# Substitutions in a nanobody against a DUF7455 protein

The target is a DUF7455 domain-containing protein from Actinomycetota.

Target sequence: MSSQITMEQTPLNSLDRCDRCGAQAYVRAILVSGGQLLFCSHHAKSYAEGLKPVAAVIQDETQKLANQAAN

Starting nanobody, numbered sequentially: QVQLAESGGGLVQAGGSLRLSCAASGRTSGITAMGWFRQAPGKERDFVAGIRRTGGRTYYADSVKGRFTITRDNYKNTLYLQMDSLKPEDTAVYYCKGNLIDLDTFTDEDVWGQGTLVTVSS

Predicted structure:
Amino acid sequence: MSSQITMEQTPLNSLDRCDRCGAQAYVRAILVSGGQLLFCSHHAKSYAEGLKPVAAVIQDETQKLANQAAN
Amino acid sequence: QVQLAESGGGLVQAGGSLRLSCAASGRTSGITAMGWFRQAPGKERDFVAGIRRTGGRTYYADSVKGRFTITRDNYKNTLYLQMDSLKPEDTAVYYCKGNLIDLDTFTDEDVWGQGTLVTVSS
Repeated sequence: MSSQITMEQTPLNSLDRCDRCGAQAYVRAILVSGGQLLFCSHHAKSYAEGLKPVAAVIQDETQKLANQAAN
Repeated sequence: QVQLAESGGGLVQAGGSLRLSCAASGRTSGITAMGWFRQAPGKERDFVAGIRRTGGRTYYADSVKGRFTITRDNYKNTLYLQMDSLKPEDTAVYYCKGNLIDLDTFTDEDVWGQGTLVTVSS
């Protein structure tokens, strides 16, 4: 059905912000209900167990943090 | 228990402009995104524009890019849609939508306004 607010599964960037704290998001969770949540790495870990039963897709880009830390 | 109330619809000539408003009231802290949809007679409800609460990233249907602008006033909890260069095919009932996701339970709920009619005459 086309009634969803736009879901985007493109790469995450600095415009994408954690829904809990506002820091840059590195994880996108698409819920089985159709909703989208964005998380920074910290809150992605905090919510990981609760998300398992309700997430249809987890797009995890936290590898970008490891690449940035190598700089 | 969130209520959405649209306003600003009306009759306008092609090429004209309108600004729609959507006031959100109640327990709005769970809103993760808000957006505008429209439904022309005999058609399904189509996405127009959306904005995420945190960070304010915006999204537009291709048919309205460059003509419509979605904004949000965080202080007033009000969503706006500035519609410029209006065309007769923009004629529709415009609905405000909020997506509410509780970060404690991950319950996912959609809330809709009652709609505001926009008529664009040629």

All structures and changes in binding here are computed predictions, not laboratory measurements.

## Design 1: L103V/D108L

Problem: Does the L103V/D108L variant gain or lose predicted affinity compared with the starting nanobody?

Solution: It loses a great deal. In the starting CDR3, Leu103 lies against target Arg20, Leu37, Phe39 and Tyr47, while Asp108 hydrogen-bonds to target Ser33 and the Gly35 backbone. The variant cannot be placed reliably on the target, and this pair alone cannot show which substitution is responsible. The start remains the running best.

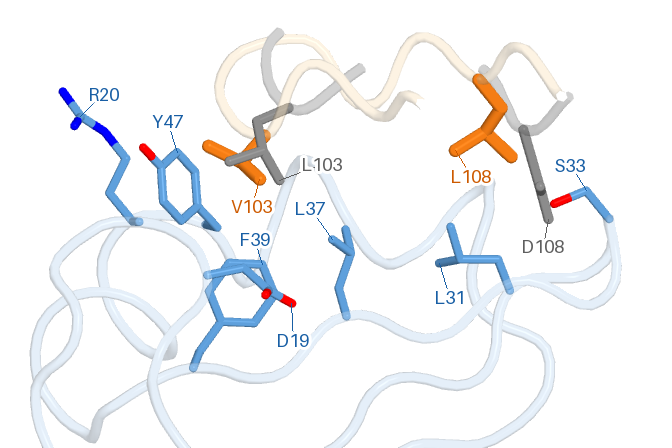
L103V/D108L near target Ser33, Leu37 and Phe39, with old side chains gray, new ones orange and target residues blue. Throughout, dashed lines are the polar contacts of just the one model drawn; some don't hold up in repeat predictions, and the text doesn't count them.

## Design 2: M34F/R57Q

Problem: Would M34F/R57Q make a stronger or a weaker candidate for binding?

Solution: Neither; it is predicted to be about equivalent and is not kept. In CDR2, Gln57 trades arginine's salt bridge with target Asp16 for contact with target Leu15. In CDR1, Met34 only grazes target Ile5, and Phe34 makes no lasting contact. Binder Ala33 and Lys97 also lose their hold on the target's N-terminal segment. The contacts do not explain why these losses cost so little.

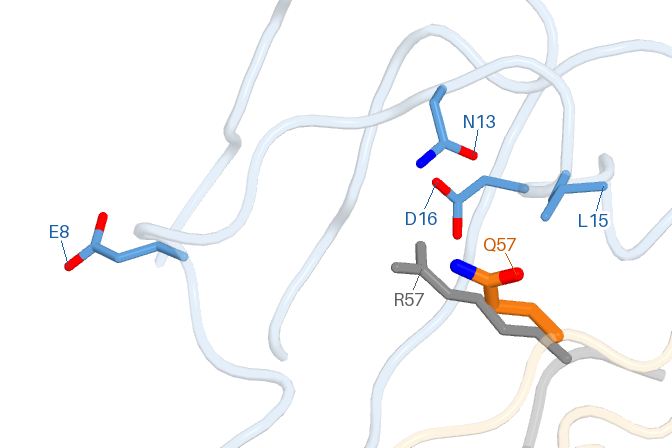
R57Q beside target Leu15 and Asp16.

## Design 3: T54S/R57T

Problem: How would binding shift if the binder took on T54S/R57T?

Solution: It is predicted to weaken, so the pair is dropped. Binder Ser54 still touches target Arg17, but Thr57 offers target Asp16 a hydrogen bond in place of a salt bridge. Since the Gln57 design tolerates losing the charge, shorter reach at either position may be the cause.

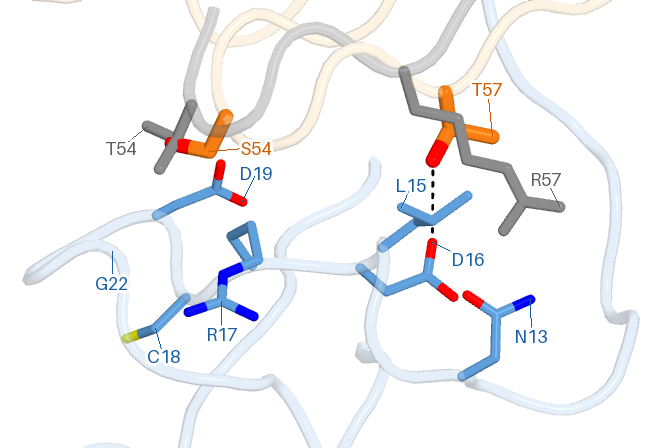
T54S/R57T near target Asp16 and Arg17.

## Design 4: I101V/D108E

Problem: Does I101V/D108E gain or lose affinity compared with the running best?

Solution: It loses predicted affinity and is set aside. In CDR3, the smaller Val101 keeps target Leu31 and Leu37 but no longer reaches Gly35, and binder Leu103 loses target Tyr47. Binder Glu108 preserves both of aspartate's hydrogen bonds. Looser packing or the longer acid could be to blame.

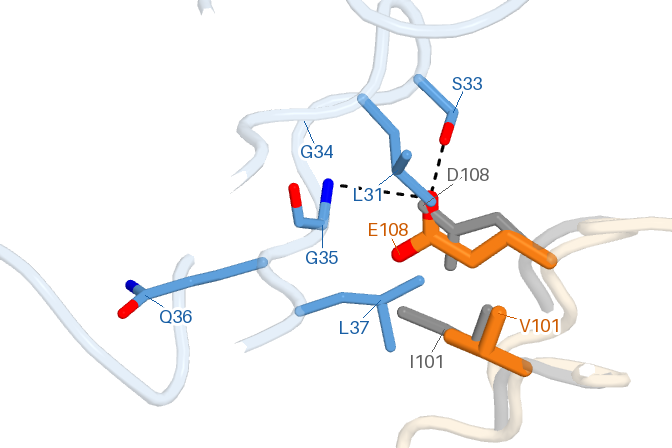
I101V/D108E with target Leu31, Ser33, Gly35 and Leu37.

## Design 5: D108L

Problem: Would D108L alone make a stronger or a weaker candidate?

Solution: Far weaker, the prediction suggests, and it is discarded. Leucine cannot reproduce aspartate's side-chain hydrogen bonding at the target's Ser33–Gly35 turn, and no dependable binding arrangement emerges. This substitution is enough to account for the collapse of design 1, leaving the effect of L103V unknown.

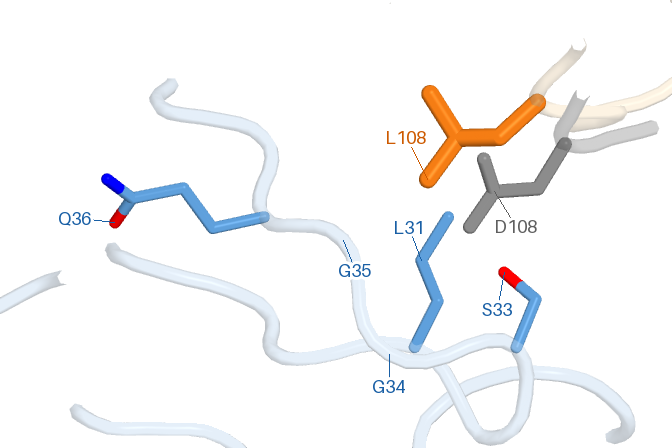
D108L near target Ser33, Gly34 and Gly35.

## Design 6: T54R/Y59T

Problem: How would binding shift with T54R/Y59T?

Solution: It is predicted to strengthen, and this becomes the running best. Binder Thr54 touches only target Arg17, whereas Arg54 also reaches Asp19 and Cys21 and hydrogen-bonds to the Asp19 backbone. Binder Thr59 retains tyrosine's contact with target Thr6. Elsewhere, binder Thr32 meets target Asp19 and binder Arg57 bonds to target Asn13, although binder Arg52 loses target Leu38. Wider coverage of the target loop may help, but neither substitution can be credited alone.

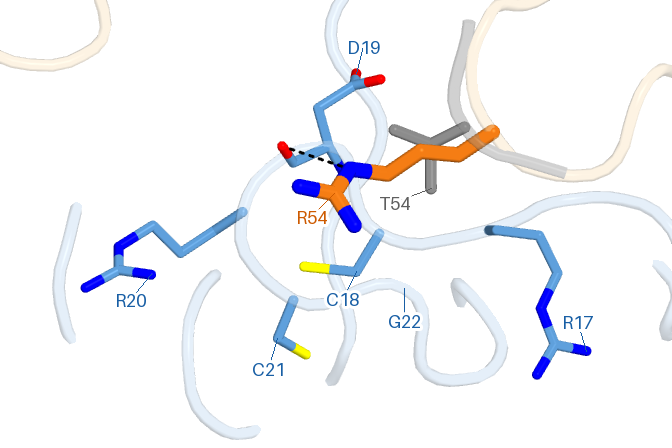
T54R along target Arg17, Asp19 and Cys21.

## Design 7: T59L

Problem: Does T59L gain or lose affinity compared with the running best?

Solution: Neither; predicted affinity is roughly conserved, and Thr59 stays. Leucine at this CDR2 position only brushes target Thr6, which suggests that threonine's closer contact contributes little.

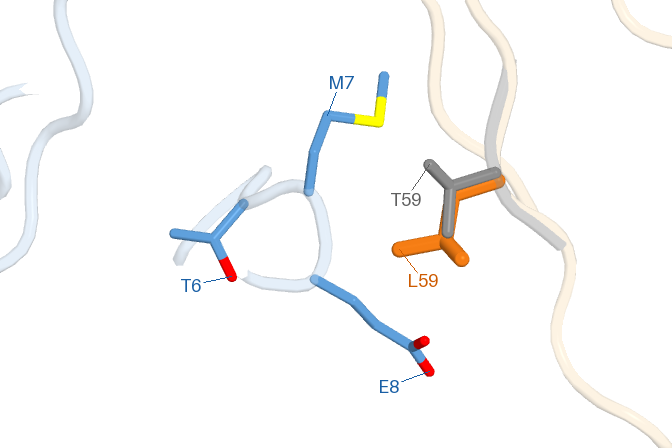
T59L beside target Thr6, Met7 and Glu8.

## Design 8: I101P/F106H

Problem: Would I101P/F106H make a stronger or a weaker candidate?

Solution: Much weaker in the prediction, so it is dropped. Binder Ile101 rests on target Leu31, Gly35 and Leu37, and binder Phe106 on target Leu37, Tyr47, Gly50, Leu51 and Val54. The variant finds no reliable position on the target. Proline restricts the backbone and histidine is more polar than phenylalanine, so either could disrupt CDR3's fit to this hydrophobic patch.

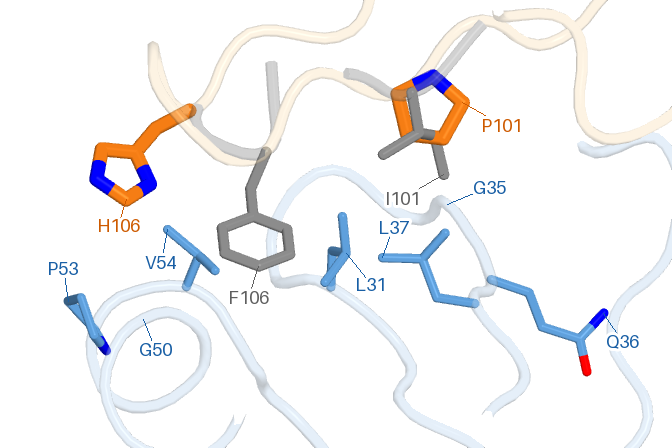
I101P/F106H laid onto the earlier design's pose, near target Leu31, Leu37 and Val54.

## Design 9: D108P

Problem: How would binding shift if the binder took on D108P?

Solution: It is expected to weaken, and Asp108 stays. Proline still touches target Ser33 but loses the hydrogen bonds to it and to Gly35, while binder Arg52 regains target Leu38. The loss is milder than with leucine, yet both results suggest that this turn prefers a polar partner.

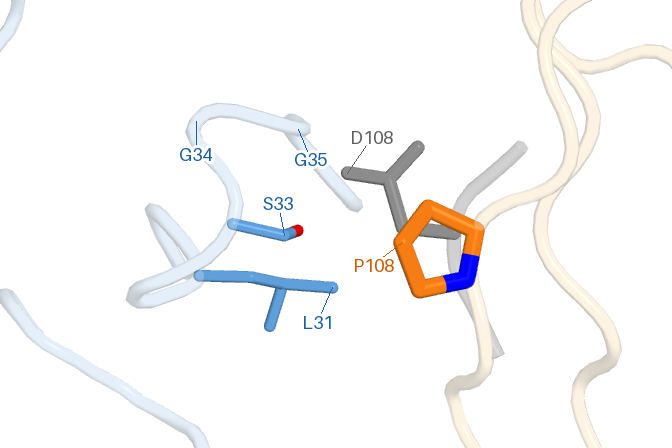
D108P next to target Ser33 and Gly35.

## Design 10: R54L

Problem: Does R54L gain or lose affinity compared with the running best?

Solution: Neither; modelled affinity is about the same, and Arg54 stays. Leucine covers target Arg17 and Asp19 without the backbone hydrogen bond or the Cys21 contact, and binder Arg52 recovers target Leu38. Reaching across this loop may therefore matter more than charge at position 54.

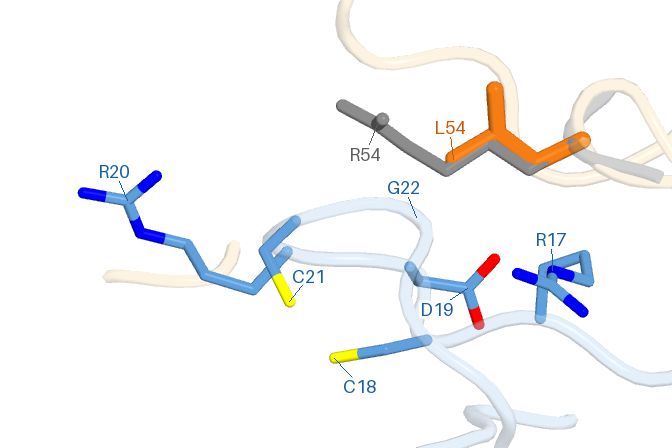
R54L against target Arg17, Asp19 and Cys21.

## Design 11: R52K

Problem: Would R52K make a stronger or a weaker candidate?

Solution: Weaker, by prediction, so Arg52 is retained. Lysine preserves this CDR2 position's salt bridge with target Asp19 and touches target Leu38. However, binder Thr32, Arg54 and Leu103 lose contact with target Asp19, Arg17 and Tyr47, respectively. Charge alone seems insufficient; arginine's broad, flat tip may help seat the surrounding interface.

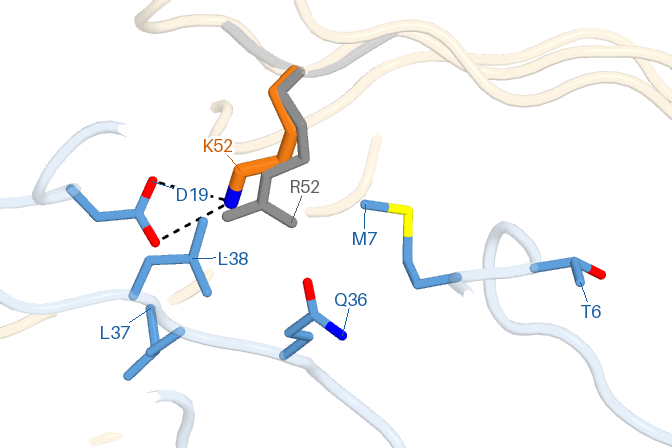
R52K near target Asp19, Gln36 and Leu38.

## Design 12: A33V

Problem: How would binding shift with A33V?

Solution: It is predicted to strengthen, and A33V joins the running best. Both alanine and valine at this CDR1 position touch target Ile5, but valine's extra methyl groups plausibly fit that hydrophobic side chain more snugly. Binder Trp112 also gains contact with target Ser3, while binder Thr32 eases away from target Asp19.

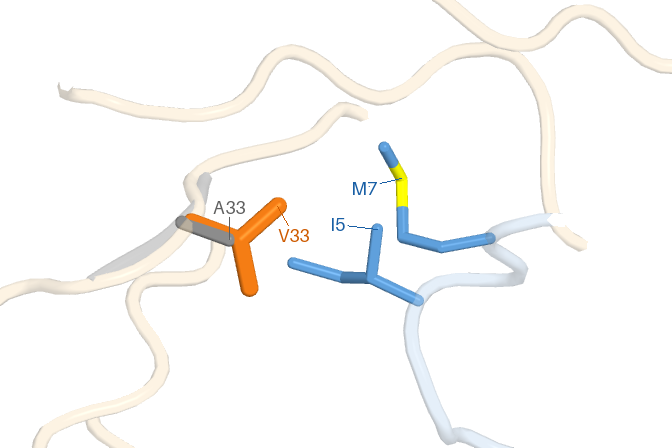
A33V beside target Ile5 and Met7.

## Design 13: R53K

Problem: Does R53K gain or lose affinity compared with the running best?

Solution: Neither; computed affinity holds about level, and Arg53 stays. Neither side chain at this CDR2 position consistently meets the target. Binder Val33, Phe37 and Phe47 lose their packing against target Ile5, and the contacts leave it unclear why this carries no evident penalty.

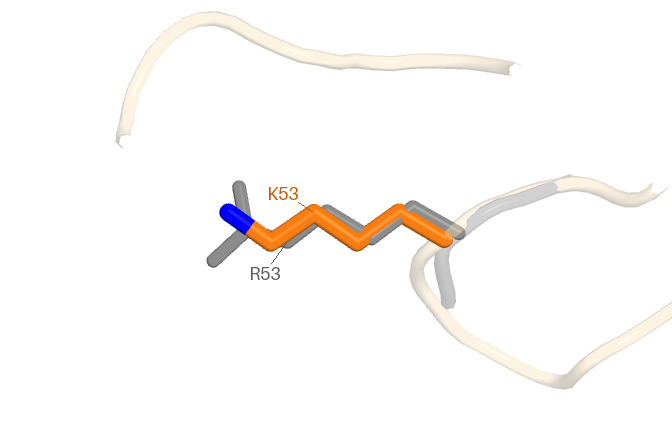
R53K, with no target residue close enough to draw.

## Design 14: T32R

Problem: Would T32R make a stronger or a weaker candidate?

Solution: Stronger, the prediction suggests, and it becomes the running best. In CDR1, Thr32 only skims target Asp19, Gln36 and Leu37. Arginine settles against Asp19 and Leu37 and hydrogen-bonds to the Asp19 backbone, while binder Arg54 gains target Gly22. The longer side chain appears to span a gap that threonine leaves open.

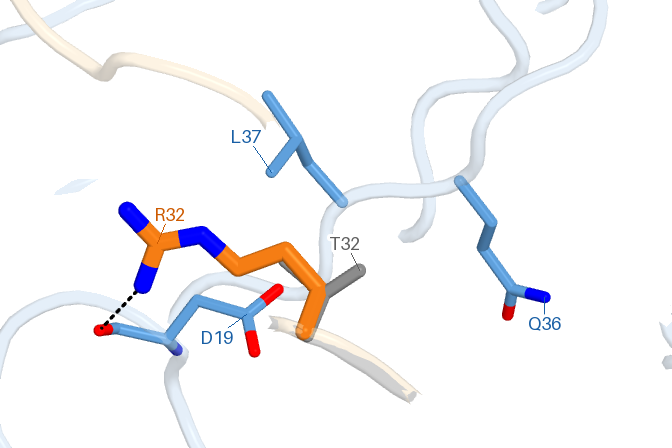
T32R with target Asp19, Gln36 and Leu37.

## Design 15: G55Y

Problem: How would binding shift if the binder took on G55Y?

Solution: It is predicted to weaken, and Gly55 stays. Tyrosine presses against target Leu15 and Arg17, which glycine scarcely reaches, but binder Arg54 loses its own contact with Arg17. The ring may crowd its neighbor, or CDR2 may need glycine's backbone freedom.

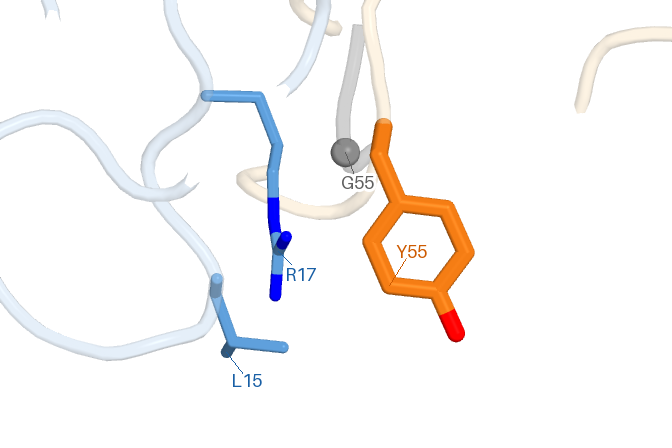
G55Y against target Leu15 and Arg17.

## Design 16: T59V/N99D

Problem: Does T59V/N99D gain or lose affinity compared with the running best?

Solution: It loses predicted affinity and is not kept. Binder position 59 goes from grazing target Thr6 to packing against Met7, while position 99 in CDR3 swaps a faint contact with target Gly35 for one with Ile5. A new charge near hydrophobic Ile5 could be costly, but these marginal contacts do not settle the cause.

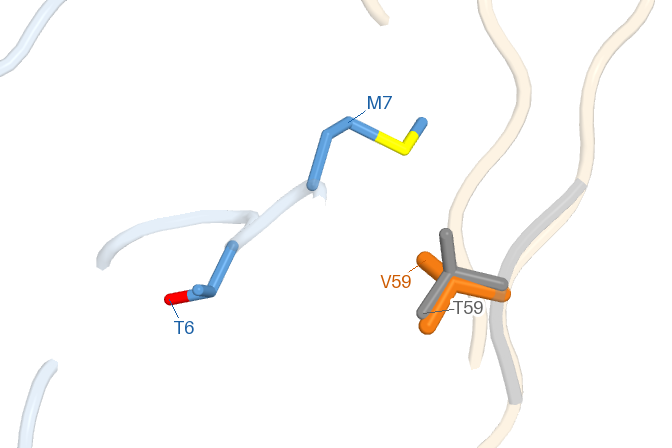
T59V near target Thr6 and Met7.

## Design 17: R52W

Problem: Would R52W make a stronger or a weaker candidate?

Solution: Far weaker, as modelled, so Arg52 stays. In the running best it forms a salt bridge with target Asp19, bonds to the Gln36 backbone and touches Leu38. Tryptophan instead lies against target Ile5, Thr6 and Met7. Binder Arg32 takes over the salt bridge and the Gln36 bond, but both it and binder Arg54 lose their bonds to the Asp19 backbone, with Arg54 switching to target Cys18. This rearranged network appears to be a poor replacement.

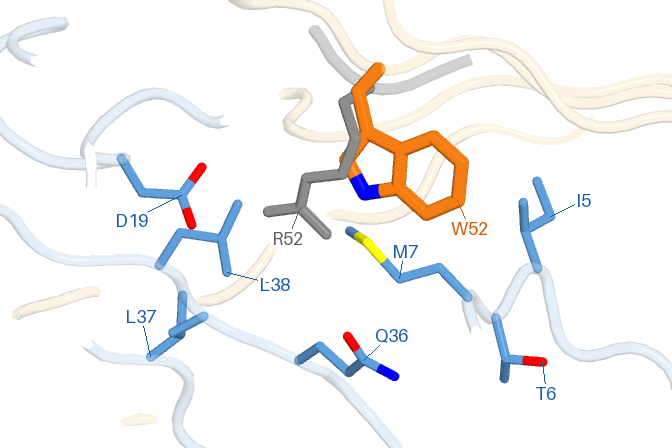
R52W among target Ile5, Thr6, Met7, Asp19 and Gln36.

## Design 18: R32L/I101H

Problem: How would binding shift with R32L/I101H?

Solution: It is predicted to weaken sharply, and the pair is dropped. Binder Leu32 still touches target Asp19 but gives up the backbone bond and target Leu37. Binder His101 keeps target Leu31 and Leu37 but loses Gly35. Binder Asp108 also loses its packing on target Ser33 and its bond to Gly35, and binder Arg54 loses target Gly22. A polar ring on the hydrophobic patch may unsettle CDR3, though the two effects cannot be separated.

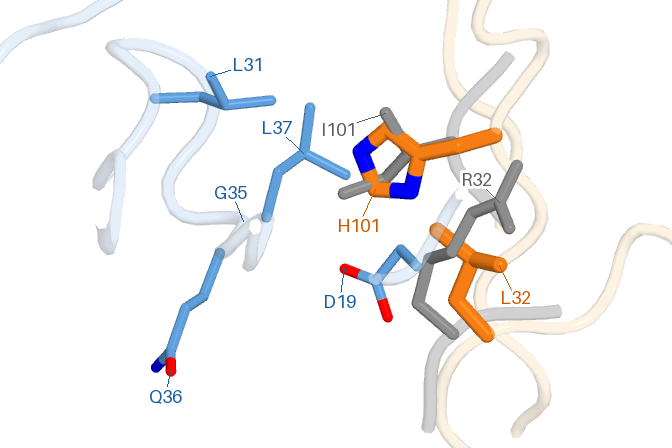
R32L/I101H near target Asp19, Leu31, Gly35 and Leu37.

## The final design

The overall best is design 14, which carries T32R/A33V/T54R/Y59T. It is predicted to bind far better than the start, with a confidently modelled interface.

Final sequence: QVQLAESGGGLVQAGGSLRLSCAASGRTSGIRVMGWFRQAPGKERDFVAGIRRRGGRTTYADSVKGRFTITRDNYKNTLYLQMDSLKPEDTAVYYCKGNLIDLDTFTDEDVWGQGTLVTVSS

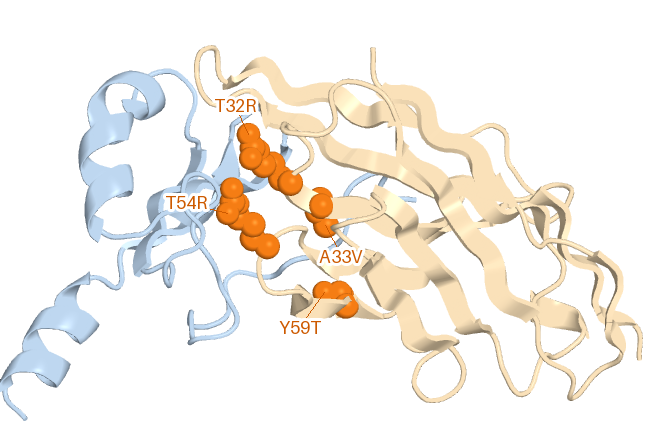
The final complex, with the target pale blue, the binder pale orange and the side chains that differ from the start as orange spheres.

## What this target wants from a binder

In CDR3, the predictions favor hydrophobic Ile101, Leu103 and Phe106 over the patch around target Leu37, with Asp108 hydrogen-bonding to the target's Ser33–Gly35 turn. Around target Asp19, they favor binder Arg52 for the salt bridge, Arg32 for a backbone bond, and a side chain with reach at 54, where arginine and leucine do about equally well. Against target Ile5, they prefer valine to alanine at binder position 33, alongside framework Phe37 and Phe47.

The binder tolerates lysine at 53 and leucine at 59. The predictions argue against leucine or proline at 108, tyrosine in place of Gly55, and replacing Arg52 even with lysine. Every design altering Ile101, Leu103 or Phe106 also fares worse, although each carries a second substitution.